Student: The target is an importin N-terminal domain-containing protein from Euteleostomi: MAAVLLRRLLSSSFEEVYPSLAIDMQTAIKTELLAGIQSEGSSNIRKKVCDIAAELARNLIDDDGNNQWPEILKFLFDSVNSQDVNLREAALHIFWNFPGIFGNQQQHYLEVIKRMLVQCMQDQENPQVSVLKG

The starting minibinder is: SEEERAQRRLLRMLRRLKRRLRRKRRRNAGRLSKRKIYQYELMEIFLDISIDEVKENPSAAKRILRQFKKMKKYYKKIMNSQ

Structure prediction before any mutation:
């Protein structure tokens, strides 16, 4: 519930809300979002936290394509390569919410993008997962 | 075989989408923000990866078609923007 409200606030009020927060609060939000994705046991709640993280990232890419949140890029790199299925799914969820998250570094992260796409194709081969979502 | 026919049809479609994307980018060159330029670049990356997967895995055509639904939404956003 609170995550959905925060997501809406960030997406519709970014110029007024996030930049007006104290710098330590901005840093805490970034840190807590990534930590929350890694510690959350509920798949549904984890996906909502991923949505918030993607929306924040969308607002932190400047006009030149620089991502002002480099920790999320490292998180994606580590998560797509993780043995933890939950982290791999979180990386895909963030990516499909905001595919442009790499900004001007897309060529540098080609292997991460390729792995996300290949992993997504393999998930489509699992009919049991498709039925559960159905 | 049926798989080879499906593979060829999918490759033709993906290559056609790539040509259309590149043509639209050229038509709008000079008017694109950096954000739009990166969107075109990403879509081309998606198409190139998909083409390679279809070429390497003839039996994968149906899987790639199902996944293409997400890419198709992104493709349509790019092609309908401006």
């Amino acid at each position: 519930m609170a995550a959905v409200l925060l997501r809406r606030l960030l997406s519709s009020s970014f110029e007024e809300v996030y930049p007006s927060l104290a710098i330590d609060m901005q840093t805490a939000i970034k840190t807590e979002l990534l930590a929350g994705i890694q510690s959350e046991g509920s798949s549904n709640i984890r996906k909502k936290v991923c949505d918030i993280a993607a929306e924040l990232a969308r607002n932190l890419i400047d006009d030149d394509g620089n991502n002002q949140w480099p920790e999320i890029l490292k998180f994606l790199f580590d998560s797509v390569n993780s043995q933890d299925v939950n982290l791999r799914e979180a990386a895909l969820h963030i990516f499909w919410n905001f595919p442009g998250i790499f900004g001007n570094q897309q060529q540098h992260y080609l292997e991460v993008i390729k792995r996300m796409l290949v992993q997504c194709m393999q998930d489509q081969e699992n009919p049991q997962v498709s039925v559960l979502k159905g | 075989s049926e798989e080879e026919r499906a593979q060829r049809r999918l490759l033709r479609m993906l290559r056609r989408l790539k040509r259309r994307l590149r043509r639209k980018r050229r038509r709008n060159a000079g008017r694109l923000s950096k954000r739009k330029i990166y969107q075109y670049e990403l879509m081309e990356i998606f198409l190139d990866i998909s083409i390679d997967e279809v070429k390497e895995n003839p039996s994968a055509a149906k899987r790639i078609l199902r996944q293409f639904k997400k890419m198709k939404k992104y493709y349509k956003k790019i092609m309908n923007s401006q």

Tutor: All structures and binding outcomes here are computer predictions, not measurements.

Student: Do Phe46His and Ile49Leu disrupt the binder's association with the target?

Tutor: Yes, the predicted disruption is severe. In the binder's second helix, Phe46 lies against target Phe95, Trp96 and Ile113, and Ile49 against Lys114 and Leu117. The mutant has no reliable placement. Polar histidine may suit this greasy patch poorly, though either mutation could be responsible.

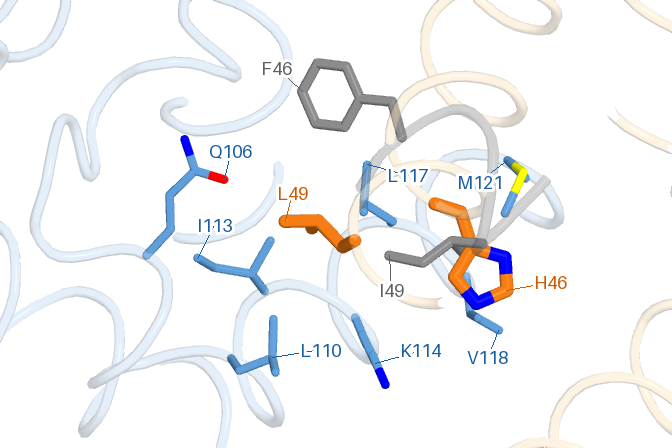
Phe46His and Ile49Leu near target Ile113, Lys114 and Leu117, with old side chains gray, new ones orange and target residues blue. Throughout, dashed lines are the polar contacts of just the one model drawn; the text follows the consensus of the predictions, so the two can differ.

Student: Do Asn28Met, Lys34Pro and Glu53Gln give better affinity than the starting design has?

Tutor: No, predicted affinity is poorer. Position 28, in the first helix, makes no lasting contact either way. In the second, Gln53 keeps target Met121 but loses Val118, while Pro34 gives up a salt bridge to target Asp64 and may distort the helix. Binder Glu41 also loses its hydrogen bonds.

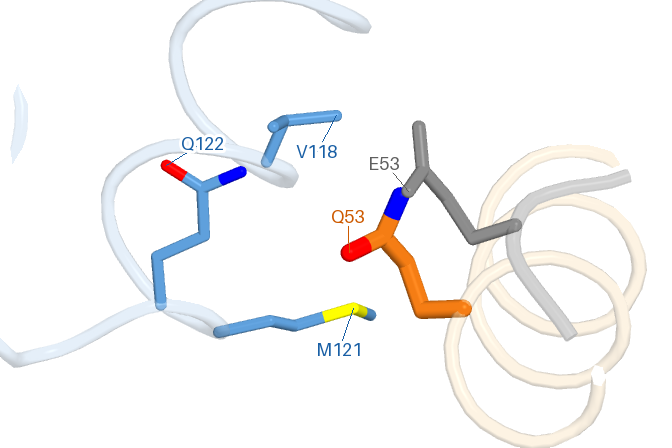
Glu53Gln beside target Val118, Met121 and Gln122.

Student: Would the binder bind better or worse after Glu41Arg, Leu42Met and Phe46Trp?

Tutor: Worse, the model suggests, and in a different orientation. Glu41 hydrogen-bonds to target Gln106 and Gln107, whereas Arg41 rests on Pro99. Leu42 touches target Pro99 and Gln106; Met42 reaches from Phe95 to Met121, and Trp46 shifts to Lys114 and Leu117. The new packing apparently cannot replace the old.

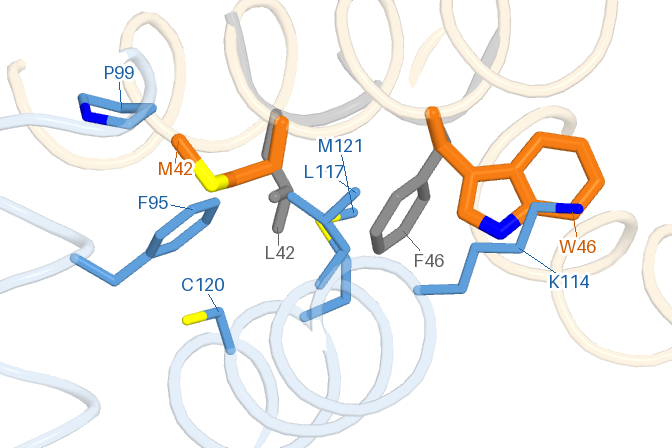
Leu42Met and Phe46Trp near target Phe95, Pro99 and Leu117, with the old binder laid onto the new pose.

Student: Do Tyr38Phe and Phe46Arg disrupt association?

Tutor: Yes, the prediction is far worse, with no dependable binding arrangement. Phe38 lacks the hydroxyl that lets tyrosine hydrogen-bond to the backbone of target Asp64. Arg46 brings charge to a hydrophobic patch, which is plausibly the larger cost.

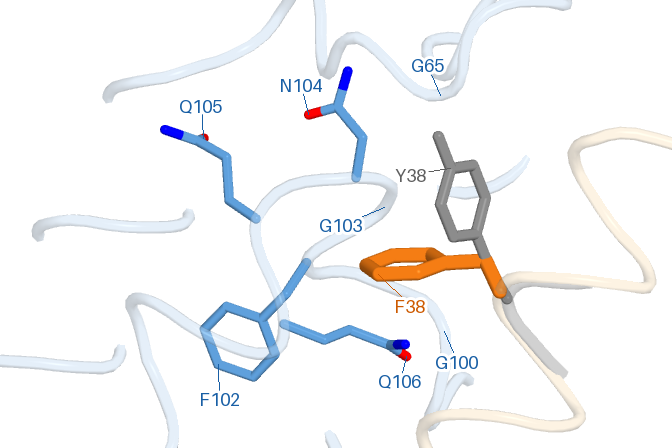
Tyr38Phe near target Gly65, Asn104 and Gln106, with the variant laid onto the earlier design's pose.

Student: Does Phe46Asp alone improve affinity?

Tutor: No, predicted affinity is far poorer, and the binder again finds no convincing position. This isolates position 46: replacing the ring with a small, charged group probably sacrifices hydrophobic packing against target Phe95, Trp96 and Ile113.

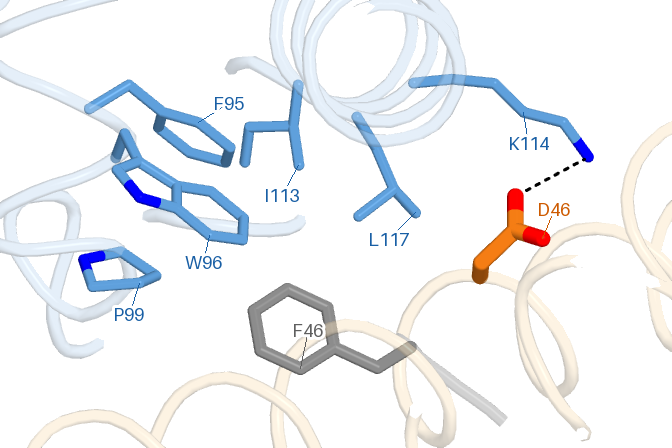
Phe46Asp near target Phe95, Trp96 and Ile113.

Student: Would the binder bind better or worse with Glu53Gln by itself?

Tutor: Better, by prediction, so this becomes the working design. Both side chains lie against target Val118 and Met121, and a neutral amide may sit there more comfortably than a charge. The earlier setback involving Gln53 therefore probably arose from its companions.

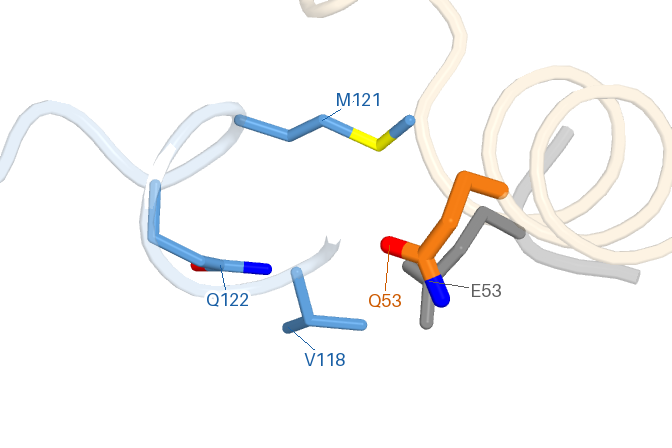
Glu53Gln with target Val118, Met121 and Gln122.

Student: Do Ile49Val and Gln67Ser disrupt association?

Tutor: No, association is predicted to improve, and both join the working design. Val49 keeps target Lys114 and Leu117 and adds Met121. In the third helix, Gln67 rests on target Cys120, which Ser67 only grazes. Smaller side chains may let the helices settle closer, but their contributions cannot be separated.

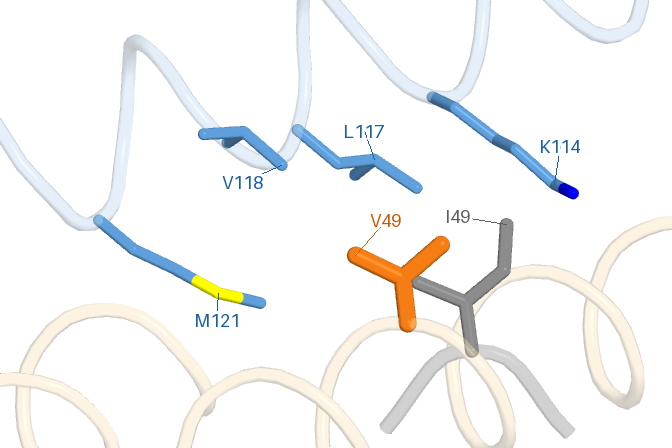
Ile49Val among target Lys114, Leu117 and Met121.

Student: Do Phe46Val and Lys70Leu give better affinity than the working design has?

Tutor: No, predicted affinity is about equal, so neither stays. Phe46 now touches target Trp96, Leu117 and Met121, of which Val46 keeps only Leu117. Leu70 covers target Trp96 as lysine does. Position 46 seems to tolerate a smaller hydrophobic residue, at least alongside Leu70.

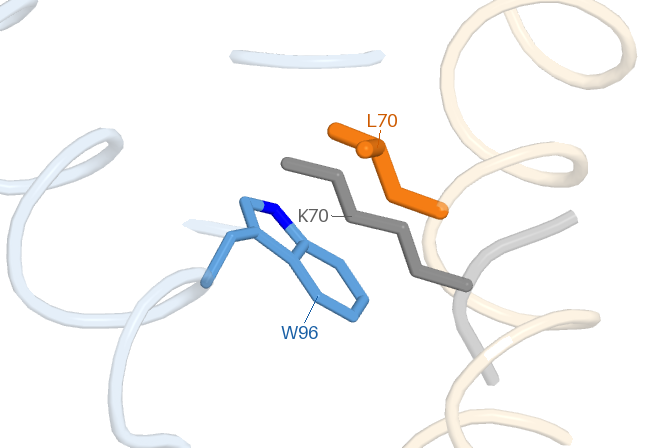
Lys70Leu beside target Trp96.

Student: Would the binder bind better or worse after Glu41Thr?

Tutor: Much worse, the model indicates. Glu41 hydrogen-bonds to target Gln106 and Gln107, while Thr41 scarcely reaches Gln106. Threonine is polar, but probably too short to bridge those amides.

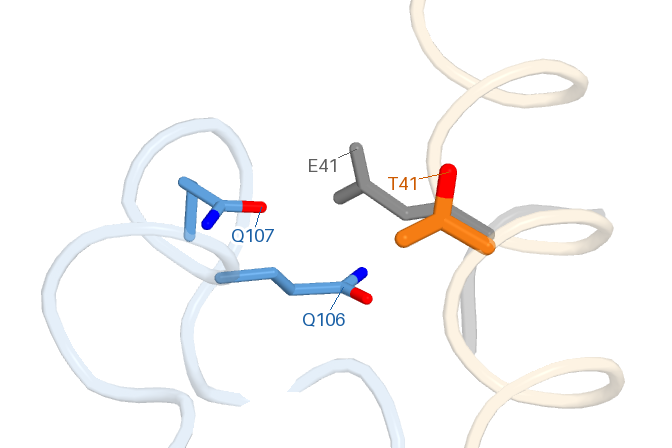
Glu41Thr opposite target Gln106 and Gln107.

Student: Do Ile45Thr, Ala61Val and Arg66Ala disrupt association?

Tutor: Yes, predicted association weakens. Position 45 trades hydrophobic packing on target Leu110 for contact with Lys114, and binder Glu41 loses its hydrogen bonds, which may explain the decline. In the third helix, position 61 stays off the interface and Ala66 drops a faint contact with target Gln124.

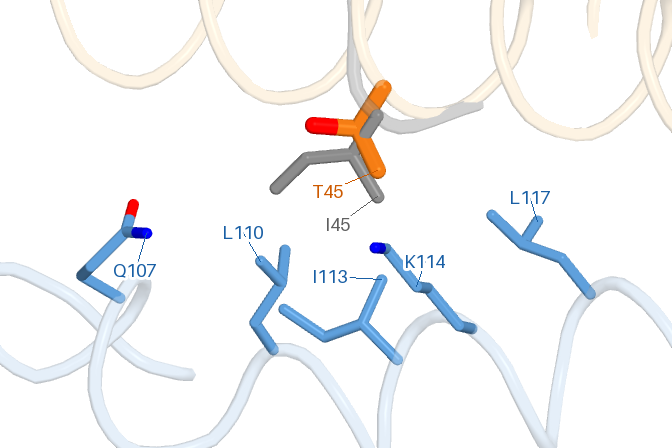
Ile45Thr near target Leu110 and Lys114.

Student: Do Leu47Phe, Ala60Leu and Lys76Arg improve affinity?

Tutor: Yes, predicted affinity is better, and all three are carried forward. Leu60, in the third helix, reaches target Gln122, which alanine does not. Positions 47 and 76 have no persistent target contact before or after. The added packing is a plausible cause, though indirect effects remain possible.

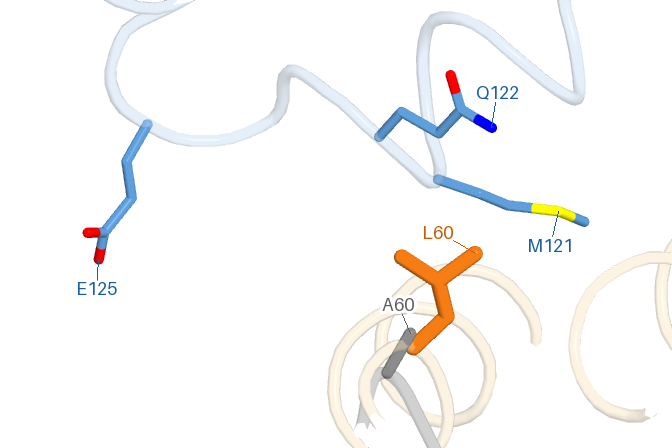
Ala60Leu near target Met121, Gln122 and Glu125.

Student: Would the binder fare better or worse after Tyr38Arg and Ile45Thr?

Tutor: Neither, predicted binding is similar, so the working design stands. Arg38 keeps tyrosine's contacts with target Gly103, Asn104 and Gln106 and adds a hydrogen bond to the Gly103 backbone. Thr45 again swaps target Leu110 for Lys114, and binder Lys34 and Arg35 lose their salt bridges. Gains and losses may cancel.

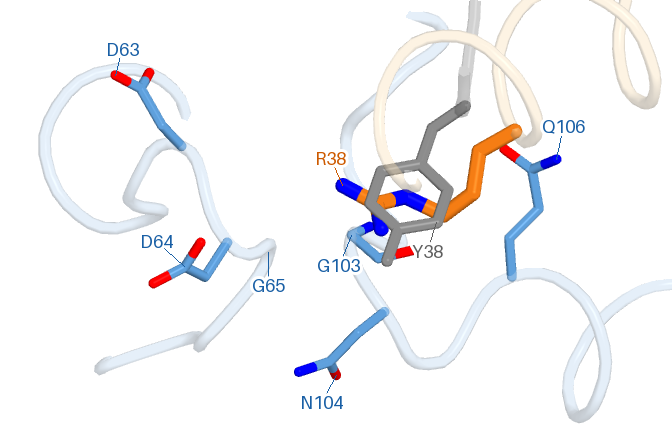
Tyr38Arg near target Gly103, Asn104 and Gln106.

Student: Do Glu41Trp and Arg63Met disrupt association?

Tutor: Yes, severely in the model. Trp41 spreads across target Gln106, Gln107, Leu110 and Ile113 but makes neither of glutamate's hydrogen bonds. In the third helix, Met63 touches target Gln124 and Glu125, losing arginine's packing on Met121 and its bond to the Gln122 backbone. Extra surface apparently cannot replace those polar links.

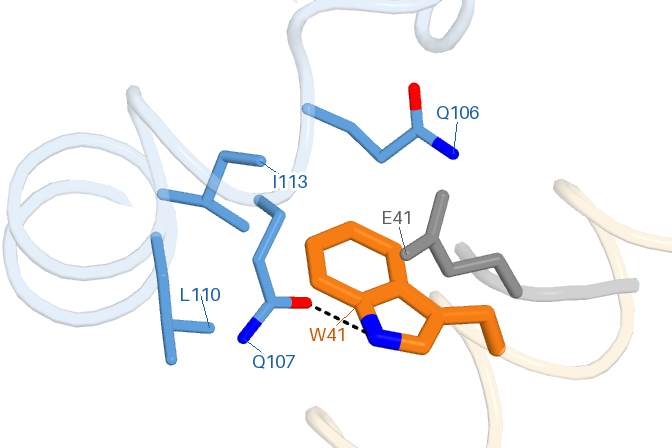
Glu41Trp against target Gln106, Gln107, Leu110 and Ile113.

Student: Do Tyr38Gln, Ile45Leu and Ser67Gly give better affinity?

Tutor: No, computed affinity is far poorer. Gln38 hydrogen-bonds to the target's Gly103 backbone but lacks the ring's packing. Leu45 only brushes target Leu110 and Ile113, and Gly67 loses serine's faint contacts. Binder Glu41 also lets go of both glutamines, so several losses may add up.

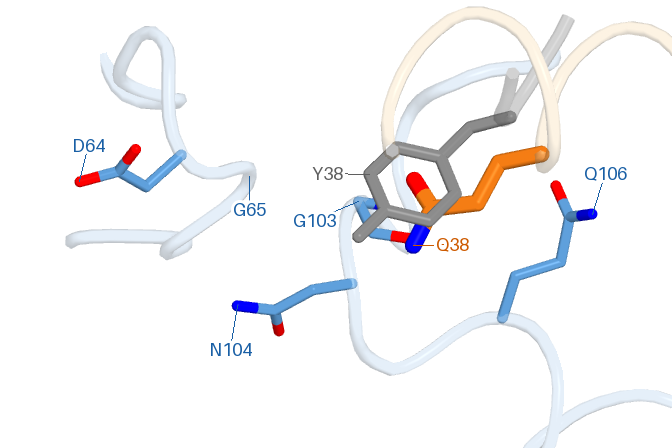
Tyr38Gln near target Gly103, Asn104 and Gln106.

Student: Would the binder bind better or worse after Ser67Met?

Tutor: Neither, the prediction is similar, and serine stays. Met67 nestles against target Trp96, Cys120 and Met121, which serine only skims, while binder Phe46 loses Met121. Filling this space may merely redistribute the packing.

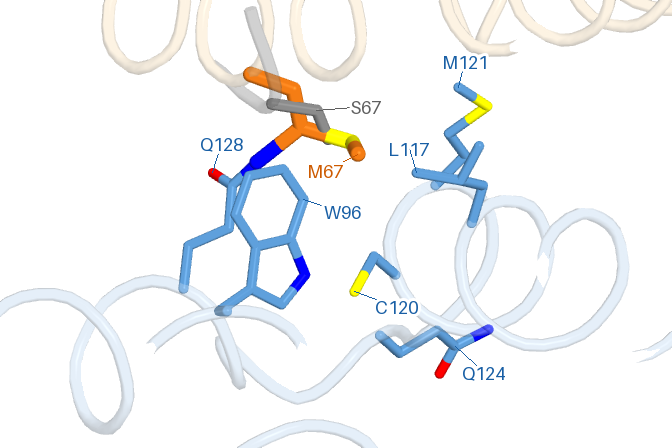
Ser67Met among target Trp96, Cys120 and Met121.

Student: Does Glu41Met disrupt association?

Tutor: Yes, predicted binding falls sharply. Methionine has the length but no carboxylate: it hardly meets target Gln106, and the hydrogen bonds to Gln106 and Gln107 disappear. Together with threonine, this suggests that position 41 needs both reach and a good hydrogen-bond acceptor.

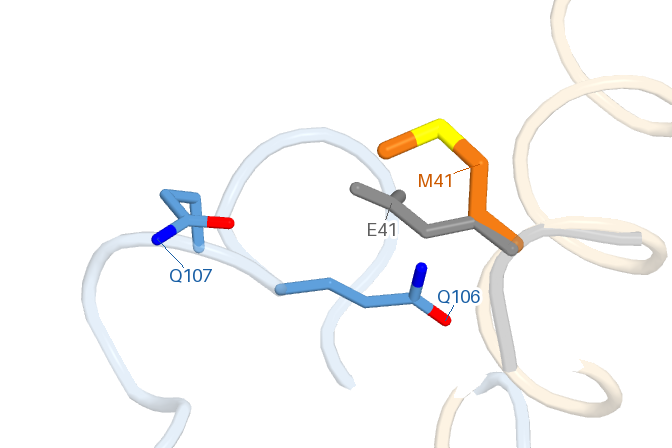
Glu41Met facing target Gln106 and Gln107.

Student: Which candidate is best overall?

Tutor: The one carrying Leu47Phe, Ile49Val, Glu53Gln, Ala60Leu, Gln67Ser and Lys76Arg. It is predicted to bind far better than the start, with a confidently modelled interface.

Its sequence is: SEEERAQRRLLRMLRRLKRRLRRKRRRNAGRLSKRKIYQYELMEIFFDVSIDQVKENPSLAKRILRSFKKMKKYYRKIMNSQ

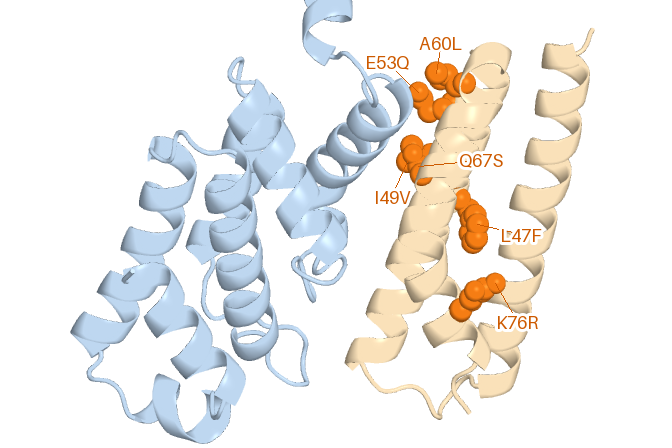
The final complex, with the target pale blue, the binder pale orange and side chains that differ from the start as orange spheres.

Student: What does this target want from a binder?

Tutor: The predictions favor a hydrophobic helix face with polar anchors. Binder Leu42, Ile45, Phe46 and Val49 cover target Phe95, Pro99, Leu110, Leu117 and Met121, while Glu41 hydrogen-bonds to target Gln106 and Gln107. Neutral Gln53 is preferred to glutamate beside target Val118 and Met121.

At one end, binder Lys34 and Arg35 pair with target Asp64 and Asp63, and a large residue at 38, tyrosine or possibly arginine, lies along the Gly103 loop. From the third helix, Leu60, Arg63 and Ile64 meet target Met121 and Gln122, and Lys70 and Met71 cover Trp96. Position 67 accepts serine or methionine.

The predictions argue most clearly against replacing Glu41 or putting charge at 46. Proline at 34 is also suspect, and added bulk does not reliably help.